# Mutations in an antibody Fv against FlgN

The target was flagellar protein FlgN from Methylococcaceae.

Target sequence: MAEHAIGETFRQMLQGLGALEQALTAESEALAAALSDPEAIALATQRKQALVMEINGLVQSVDRQLAEQGLATGRAGVESWLAGLPADHDLRNLWQAILDLGHRCKQMNEANGLQIGLLSRRTKDALKILLGGDSISDTYGPDGGGRIASSSRTFYTA

Starting Fv, numbered sequentially along each chain: VH: QVQLKESGPGLVAPSQSLSITCTVSGFSLSYAEINWVRQPPEKGLEWLGMIITKTFTSYNSALKSRLSITKDNSKSQVFLKMNSLQTDDTARYYCAMDSQKTGTLYWGQGTLVTVSA VL: NIMMTQSPSSLAVSAGEKVTMSCKSSQSLFSSTRGKNNLAWYQQKPGQSPKLLIYWASTRDSGVPDRFTGSGSGTDFTLTINSVQTEDLAVYYCHQSLDLMTFGGGTKLEIK

The predicted pose of the binder on its target:
Amino acid sequence: MAEHAIGETFRQMLQGLGALEQALTAESEALAAALSDPEAIALATQRKQALVMEINGLVQSVDRQLAEQGLATGRAGVESWLAGLPADHDLRNLWQAILDLGHRCKQMNEANGLQIGLLSRRTKDALKILLGGDSISDTYGPDGGGRIASSSRTFYTA
Amino acid sequence: QVQLKESGPGLVAPSQSLSITCTVSGFSLSYAEINWVRQPPEKGLEWLGMIITKTFTSYNSALKSRLSITKDNSKSQVFLKMNSLQTDDTARYYCAMDSQKTGTLYWGQGTLVTVSA
Amino acid sequence: NIMMTQSPSSLAVSAGEKVTMSCKSSQSLFSSTRGKNNLAWYQQKPGQSPKLLIYWASTRDSGVPDRFTGSGSGTDFTLTINSVQTEDLAVYYCHQSLDLMTFGGGTKLEIK
């Protein structure tokens, strides 16, 4: 049934977002502990980027499953699909947990981006080398704001 | 290393309630899926229910009215409560963490619960 | 619920023989998210917790001997032991976690 396939994807999304929250916490701690440790920052950022890619793949899987049912994609499509379920269905609670955790991750990433924008030029240059050139610019825009959304604009945080 | 350990009462009288604690280590409990499974002597494995968040649980429909699963993330503990025990509830009770990435289980050692007058 | 049916319920063979056991599900276990079948095989020796052998229908877990082979897709799955050893005496369970979690009834393997 399509219900259990989307439910499986939702469980994977929640666990992926939990891991992302942990990576964002590690990044925040590395930024606060000592601004001279670019290797610790880079390690946490690399883990974060890998998890964002994994979560985007899960979003694409949900969108594909919605399209196969003739529904809109994205958050509106998910919520239309959920509306067809019984009002007390467990998947509604799971979806709300996904939205809440996604919002927290977005806020954490934005906060970490601001902290990266405050780093010295020397530390930013070291991070560019450790992260492979353009990665820090792509992850955290020129103003240091969070860029999880640029690679996860399809994630349902609106 | 992922580890789970069950702690239960051993012997319980009929009509009483069962309480088992699963203590975990080697992973964060906050969004992990923890399942409860029991195995009567010389019989198969029966899924009882699971918890992912404090507000997301699911139960075996045949047992739902007697089961409650809760957790305390700060203590890394998950709790199983089962009411109105009968002798056919005698089993080894396991907690297991489901790796959602592979759909596989990390098992505890299990704890034997005997329901007898 | 996804029903899981194992057959046979028990069997006995001599060491060195090939054993095949079946697991059938009431619904497809294919996960479009992973591109794999959500089907695992567990070995449970007397007095022990279940031990993972195979996941994703055909992937052996680390340290599992080559004689254990999983196959199948959709609703029909097979565990094969190509040359049974005496230590393979156990009950074998199939398991799905695509929708909640269910186990097959088990196949008891005895060595003559």

All structures and changes in binding described here were predicted by computation, and none was measured.

## VL S97D

VL S97D was predicted to diminish binding relative to the starting design. Ser97, in CDR-L3, had made a backbone hydrogen bond to target Arg11. An aspartate near an arginine might seem attractive, but the variant could not be placed reliably on the target, which left the cause open.

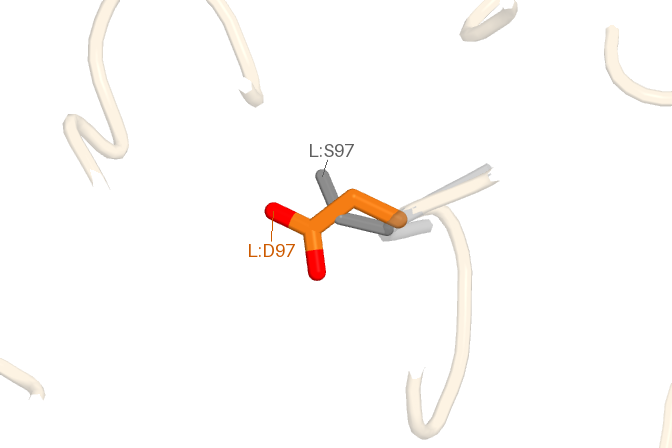
VL S97D, with the old side chain gray and the new one orange; target residues, blue in the close-ups, are too distant to appear here. The close-ups each come from a single predicted structure, whose polar contacts are dashed; the text follows the consensus of the predictions, so the two can differ.

## VH Y31S

Predicted affinity increased with VH Y31S, and this variant became the working design. In CDR-H1, Tyr31 had rested against target Leu14, Gly18 and Leu101 and hydrogen-bonded to Arg104. Serine instead touched target Ala19 and made a backbone hydrogen bond to Gln15.

VH Ile52 and Thr53 now reached target Leu14, and VH Ser30 bonded to target Gln22, although the salt bridge from VH Glu33 to target Arg11 was among the losses. The smaller residue may have let the VH loops settle closer to the helix.

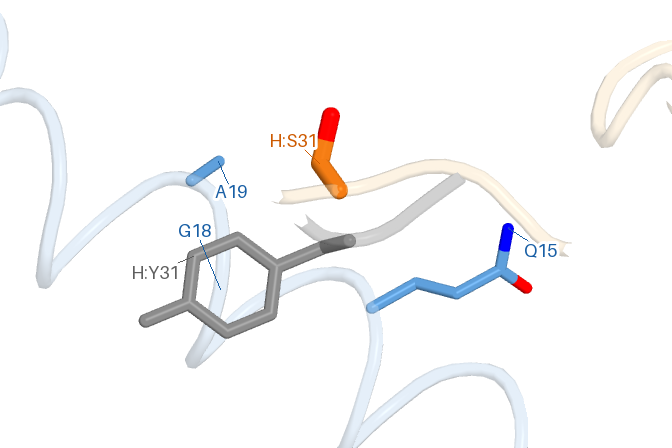
VH Y31S beside target Gln15, Gly18 and Ala19, with the old binder overlaid on the new pose.

## VH S58M

VH S58M scored below the working design and was dropped. Ser58 in CDR-H2 had hydrogen-bonded to target Asp90, whereas methionine only leaned against it. The VH Glu33 salt bridge returned, while VH Ser31 lost its bond to target Gln15. A hydroxyl was probably a better partner for the Asp90 carboxylate than a long nonpolar chain.

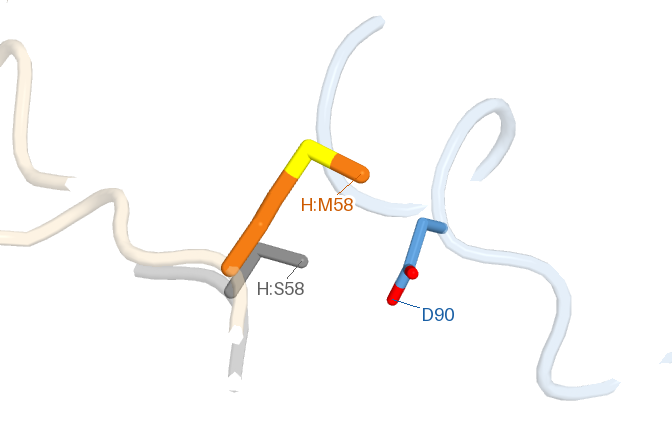
VH S58M next to target Asp90.

## VH E33Y

With VH E33Y, predicted affinity decreased sharply. Glu33 in CDR-H1 had only grazed target Arg11 and Gln15 in the working design, and the variant yielded no dependable complex. Tyrosine may have crowded the site while removing a negative charge near the arginine.

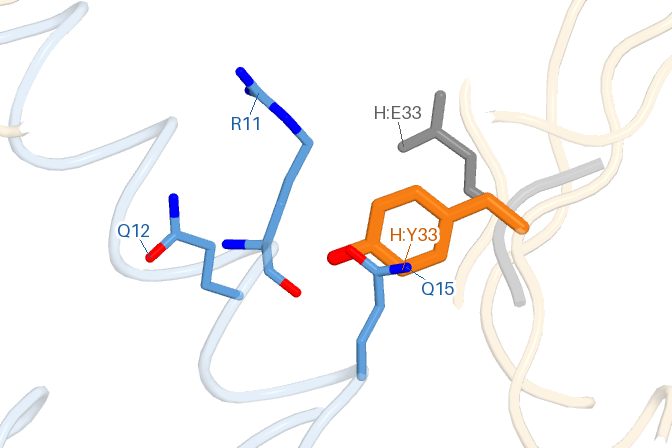
VH E33Y overlaid on the earlier pose, with target Arg11, Gln12 and Gln15.

## VL R34K and L98Y

Together, VL R34K and L98Y scored far below the working design. Arg34 in CDR-L1 had formed a salt bridge with target Glu8. Leu98 in CDR-L3 had lain against target His4 and made a backbone hydrogen bond to Arg11. Lysine kept the charge with a different geometry and tyrosine added bulk, but no reliable pose emerged and neither mutation could be singled out.

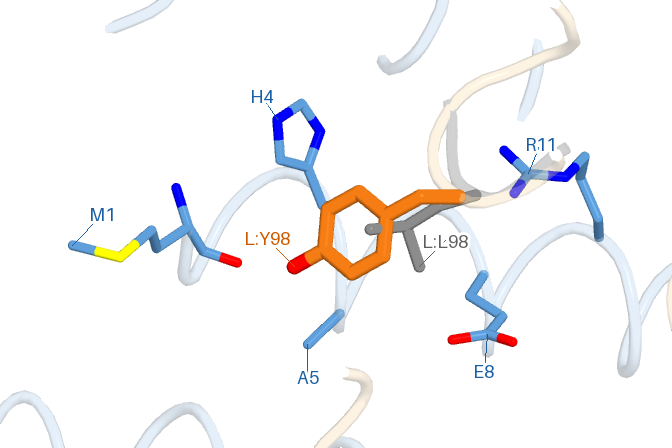
VL L98Y overlaid on the earlier pose, near target His4, Glu8 and Arg11.

## VH F56A and VL S32N

The combination of VH F56A and VL S32N was predicted to diminish binding greatly. Phe56 in CDR-H2 had nestled against target Leu14, Asn93 and Leu94. The Fv now sat differently, leaving Ala56 in faint contact with another patch, around target Leu31 and Leu119. In CDR-L1, Ser32 had skimmed target Ala5, and asparagine found no lasting partner. Loss of the ring was a plausible cause, though the pairing prevented a firm assignment.

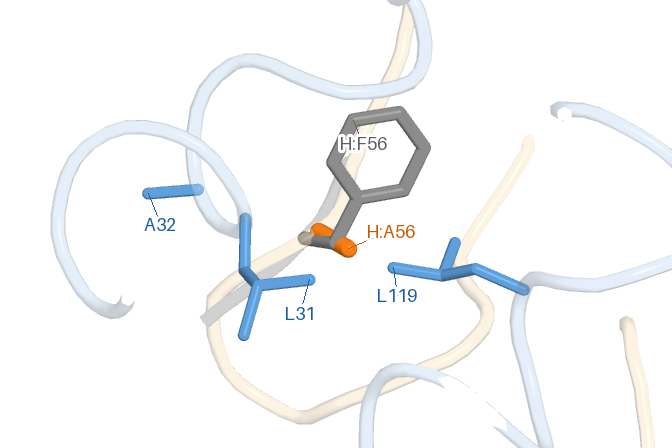
VH F56A with target Leu31, Ala32 and Leu119, the old binder overlaid on the new pose.

## VH T53V

VH T53V was predicted to boost binding and was carried forward. Both threonine and valine at this CDR-H2 position contacted target Leu14. Replacing a hydroxyl with a methyl kept the branched shape and probably suited the leucine better. VH Glu33 regained its salt bridge to target Arg11 and took over from VH Ser31 in making a backbone hydrogen bond to target Gln15.

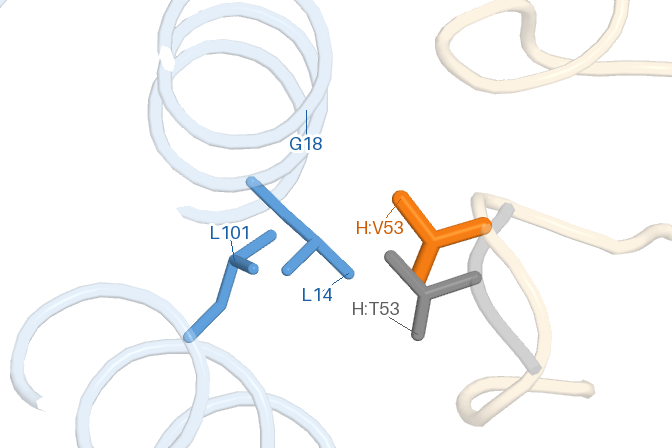
VH T53V among target Leu14, Gly18 and Leu101.

## VH F56E

Predicted affinity decreased steeply for VH F56E. The phenyl ring had covered target Leu14, Asp90, Asn93 and Leu94, and with glutamate the model settled on no trustworthy arrangement. A carboxylate would likely be poorly accommodated between leucines and repelled by the aspartate.

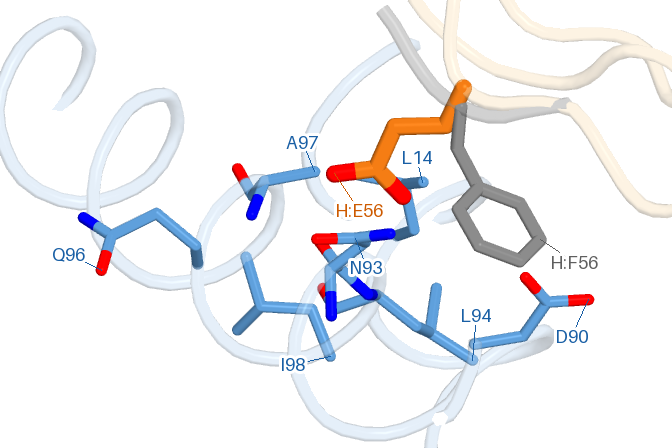
VH F56E overlaid on the earlier pose, near target Leu14, Asp90, Asn93 and Leu94.

## VH F56L

The VH F56L variant scored far below the working design. Leucine kept the position hydrophobic, yet it too gave no reliable complex. The patch around target Leu14 and Leu94 seemed to need the reach or flat face of phenylalanine as well as its nonpolar character.

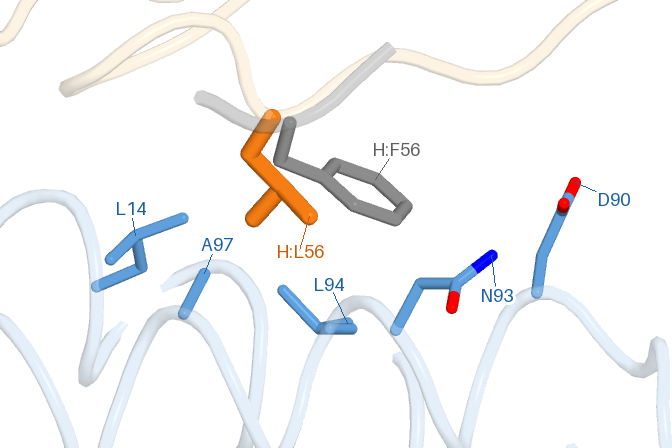
VH F56L overlaid on the earlier pose, near target Leu14, Asp90, Asn93, Leu94 and Ala97.

## VH T55V and VL S97T

Pairing VH T55V with VL S97T caused a large decrease in predicted affinity. Thr55 in CDR-H2 had scarcely reached target Ala97, while valine contacted both Ala97 and Leu14. VL Thr97 preserved the backbone hydrogen bond to target Arg11, and VH Ile52 lost contact with target Gln15. These modest changes did not explain so large a drop.

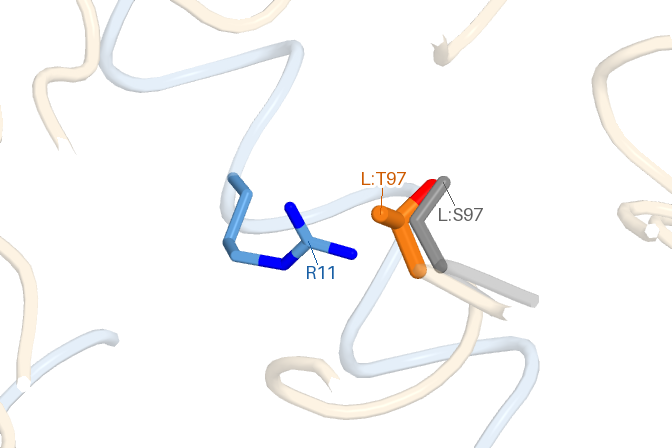
VL S97T beside target Arg11.

## VH S28F and I52D

VH S28F with I52D was predicted to diminish binding severely. Ser28 in CDR-H1 had hydrogen-bonded to target Gln22, and Ile52 in CDR-H2 had fitted against target Arg11, Leu14 and Gln15. The variant's placement was too uncertain to interpret. Adding bulk at VH position 28, burying a charge at VH position 52, or both could have been responsible.

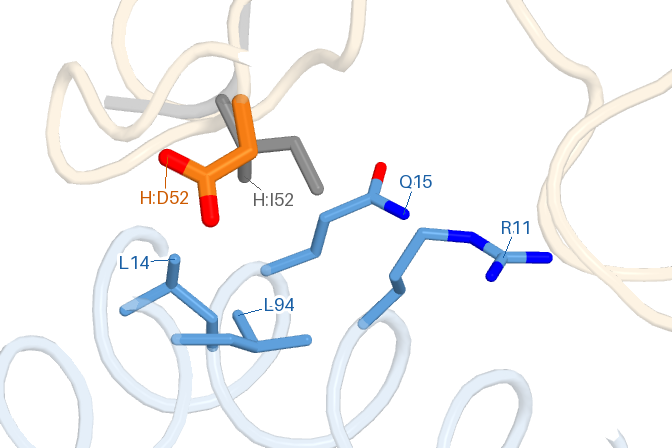
VH I52D overlaid on the earlier pose, with target Arg11, Leu14, Gln15 and Leu94.

## VH A32K and T57R

The variant carrying VH A32K and T57R scored below the working design. In CDR-H1, Lys32 only brushed target Gln15, as alanine had, and neither residue at CDR-H2 position 57 engaged the target consistently. The added positive charges found no partners, and VH Gln100 lost its hydrogen bond to target Gln15, which may have contributed.

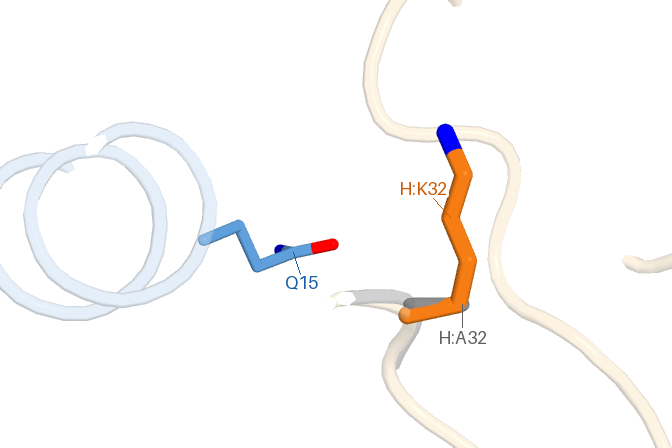
VH A32K near target Gln15.

## VH D98N and VL T33S

VH D98N and VL T33S together increased predicted affinity, and both entered the working design. In CDR-H3, Asp98 had lacked a stable target contact, while asparagine lightly touched target Arg11 and Gln15. In CDR-L1, Thr33 had hydrogen-bonded to target Thr9 and Ser61; serine rested on Thr9 and bonded to Gln12.

VH Gln100 moved its hydrogen bond from target Gln15 to the backbone of Gln12, and VL Asp99 gained one to target His4. The rearranged polar network may have produced the gain, but neither mutation was tested alone.

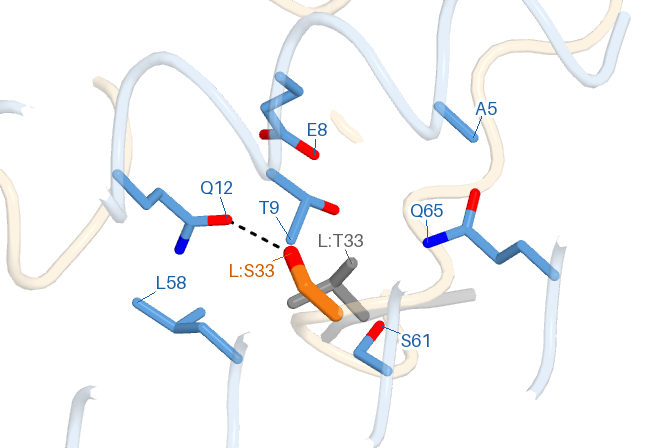
VL T33S with surrounding target residues, including Thr9, Gln12 and Ser61.

## VH F56L with VH Asn98 and VL Ser33 in place

On the updated working design, VH F56L was again predicted to diminish binding greatly. Leucine retained the ring's contacts with target Asp90 and Leu94 but not those with Leu14 and Asn93. The Fv changed position, and VH Ser28 and Ser30 lost their hydrogen bonds to target Gln22. This suggested that phenylalanine helped orient the binder by spanning two target helices.

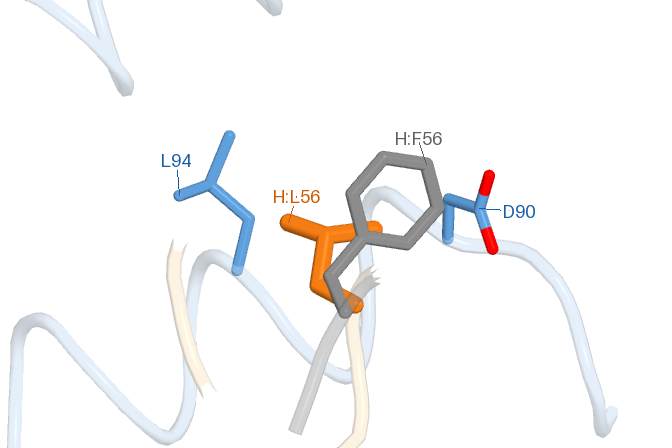
VH F56L with target Asp90 and Leu94, the old binder overlaid on the new pose.

## VH S28T

VH S28T left predicted affinity essentially unchanged and was not retained. Serine's hydrogen bond to target Gln22 gave way to a marginal contact from threonine, so that bond appeared to contribute little by itself.

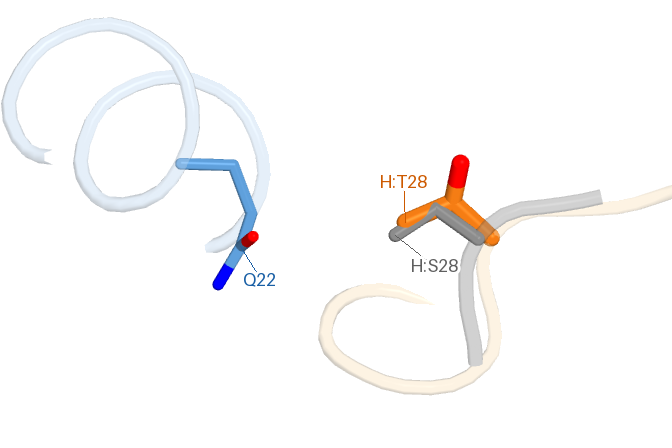
VH S28T beside target Gln22.

## VH F56A and VL S97Y

VH F56A combined with VL S97Y scored far below the working design. Of the ring's partners, alanine kept only target Leu14, while tyrosine traded the backbone hydrogen bond to target Arg11 for a glancing contact. VH Glu33 and Gln100 also lost hydrogen bonds. New contacts, including a salt bridge from VH Lys64 to target Asp90, apparently did not compensate, and either mutation could have been costly.

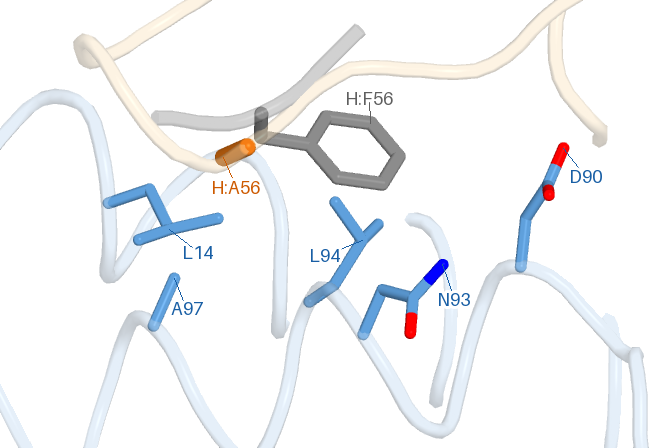
VH F56A facing target Leu14, Asp90, Asn93, Leu94 and Ala97.

## VH I52Q

A large decrease in predicted affinity followed VH I52Q. Isoleucine had lain against target Arg11 and Leu14; glutamine kept the Leu14 contact and hydrogen-bonded to the Arg11 backbone. VH Lys54 gained a salt bridge to target Glu21, but VH Glu33 lost its bonds to target Arg11 and Gln15, and VH Met50 parted from that arginine. A polar side chain here probably disturbed the fit around Arg11.

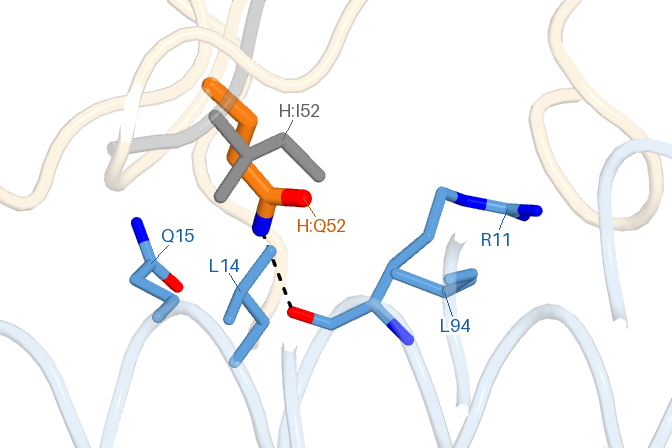
VH I52Q among target Arg11, Leu14, Gln15 and Leu94.

## The final design and what the predictions favored

The best design carried VH Y31S, T53V and D98N with VL T33S. It scored far above the starting Fv, and its interface was modelled with confidence.

Final sequence: VH: QVQLKESGPGLVAPSQSLSITCTVSGFSLSSAEINWVRQPPEKGLEWLGMIIVKTFTSYNSALKSRLSITKDNSKSQVFLKMNSLQTDDTARYYCAMNSQKTGTLYWGQGTLVTVSA VL: NIMMTQSPSSLAVSAGEKVTMSCKSSQSLFSSSRGKNNLAWYQQKPGQSPKLLIYWASTRDSGVPDRFTGSGSGTDFTLTINSVQTEDLAVYYCHQSLDLMTFGGGTKLEIK

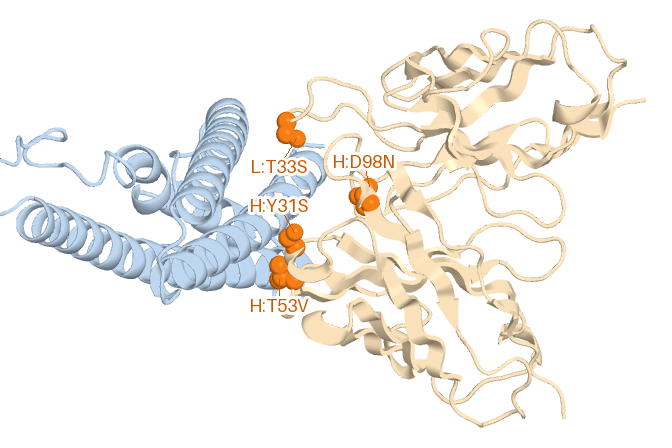
The whole final complex, with the target pale blue, the binder pale orange and the side chains that differ from the start as orange spheres.

The predictions favored a hydrophobic CDR-H2 cluster on target Leu14: branched nonpolar residues at VH 52 and 53, and phenylalanine at VH 56 reaching across to target Asn93 and Leu94. Charged partners lay alongside it, VH Glu33 for target Arg11 and VL Arg34 for target Glu8, with VL Ser97 and Leu98 adding backbone hydrogen bonds to target Arg11.

Around this core, they favored small or neutral polar residues: serine at VH 31 against target Gly18 and Ala19, serine at VH 58 for target Asp90 and, as a pair, VH Asn98 with VL Ser33. VH 28 accepted serine or threonine.

They argued against shrinking or charging VH Phe56, making VH 52 polar, placing bulky residues at VH 31, 33 or 58, and putting aspartate at VL 97. New contacts elsewhere did not rescue predicted binding once VH Ile52 or Phe56 had been replaced.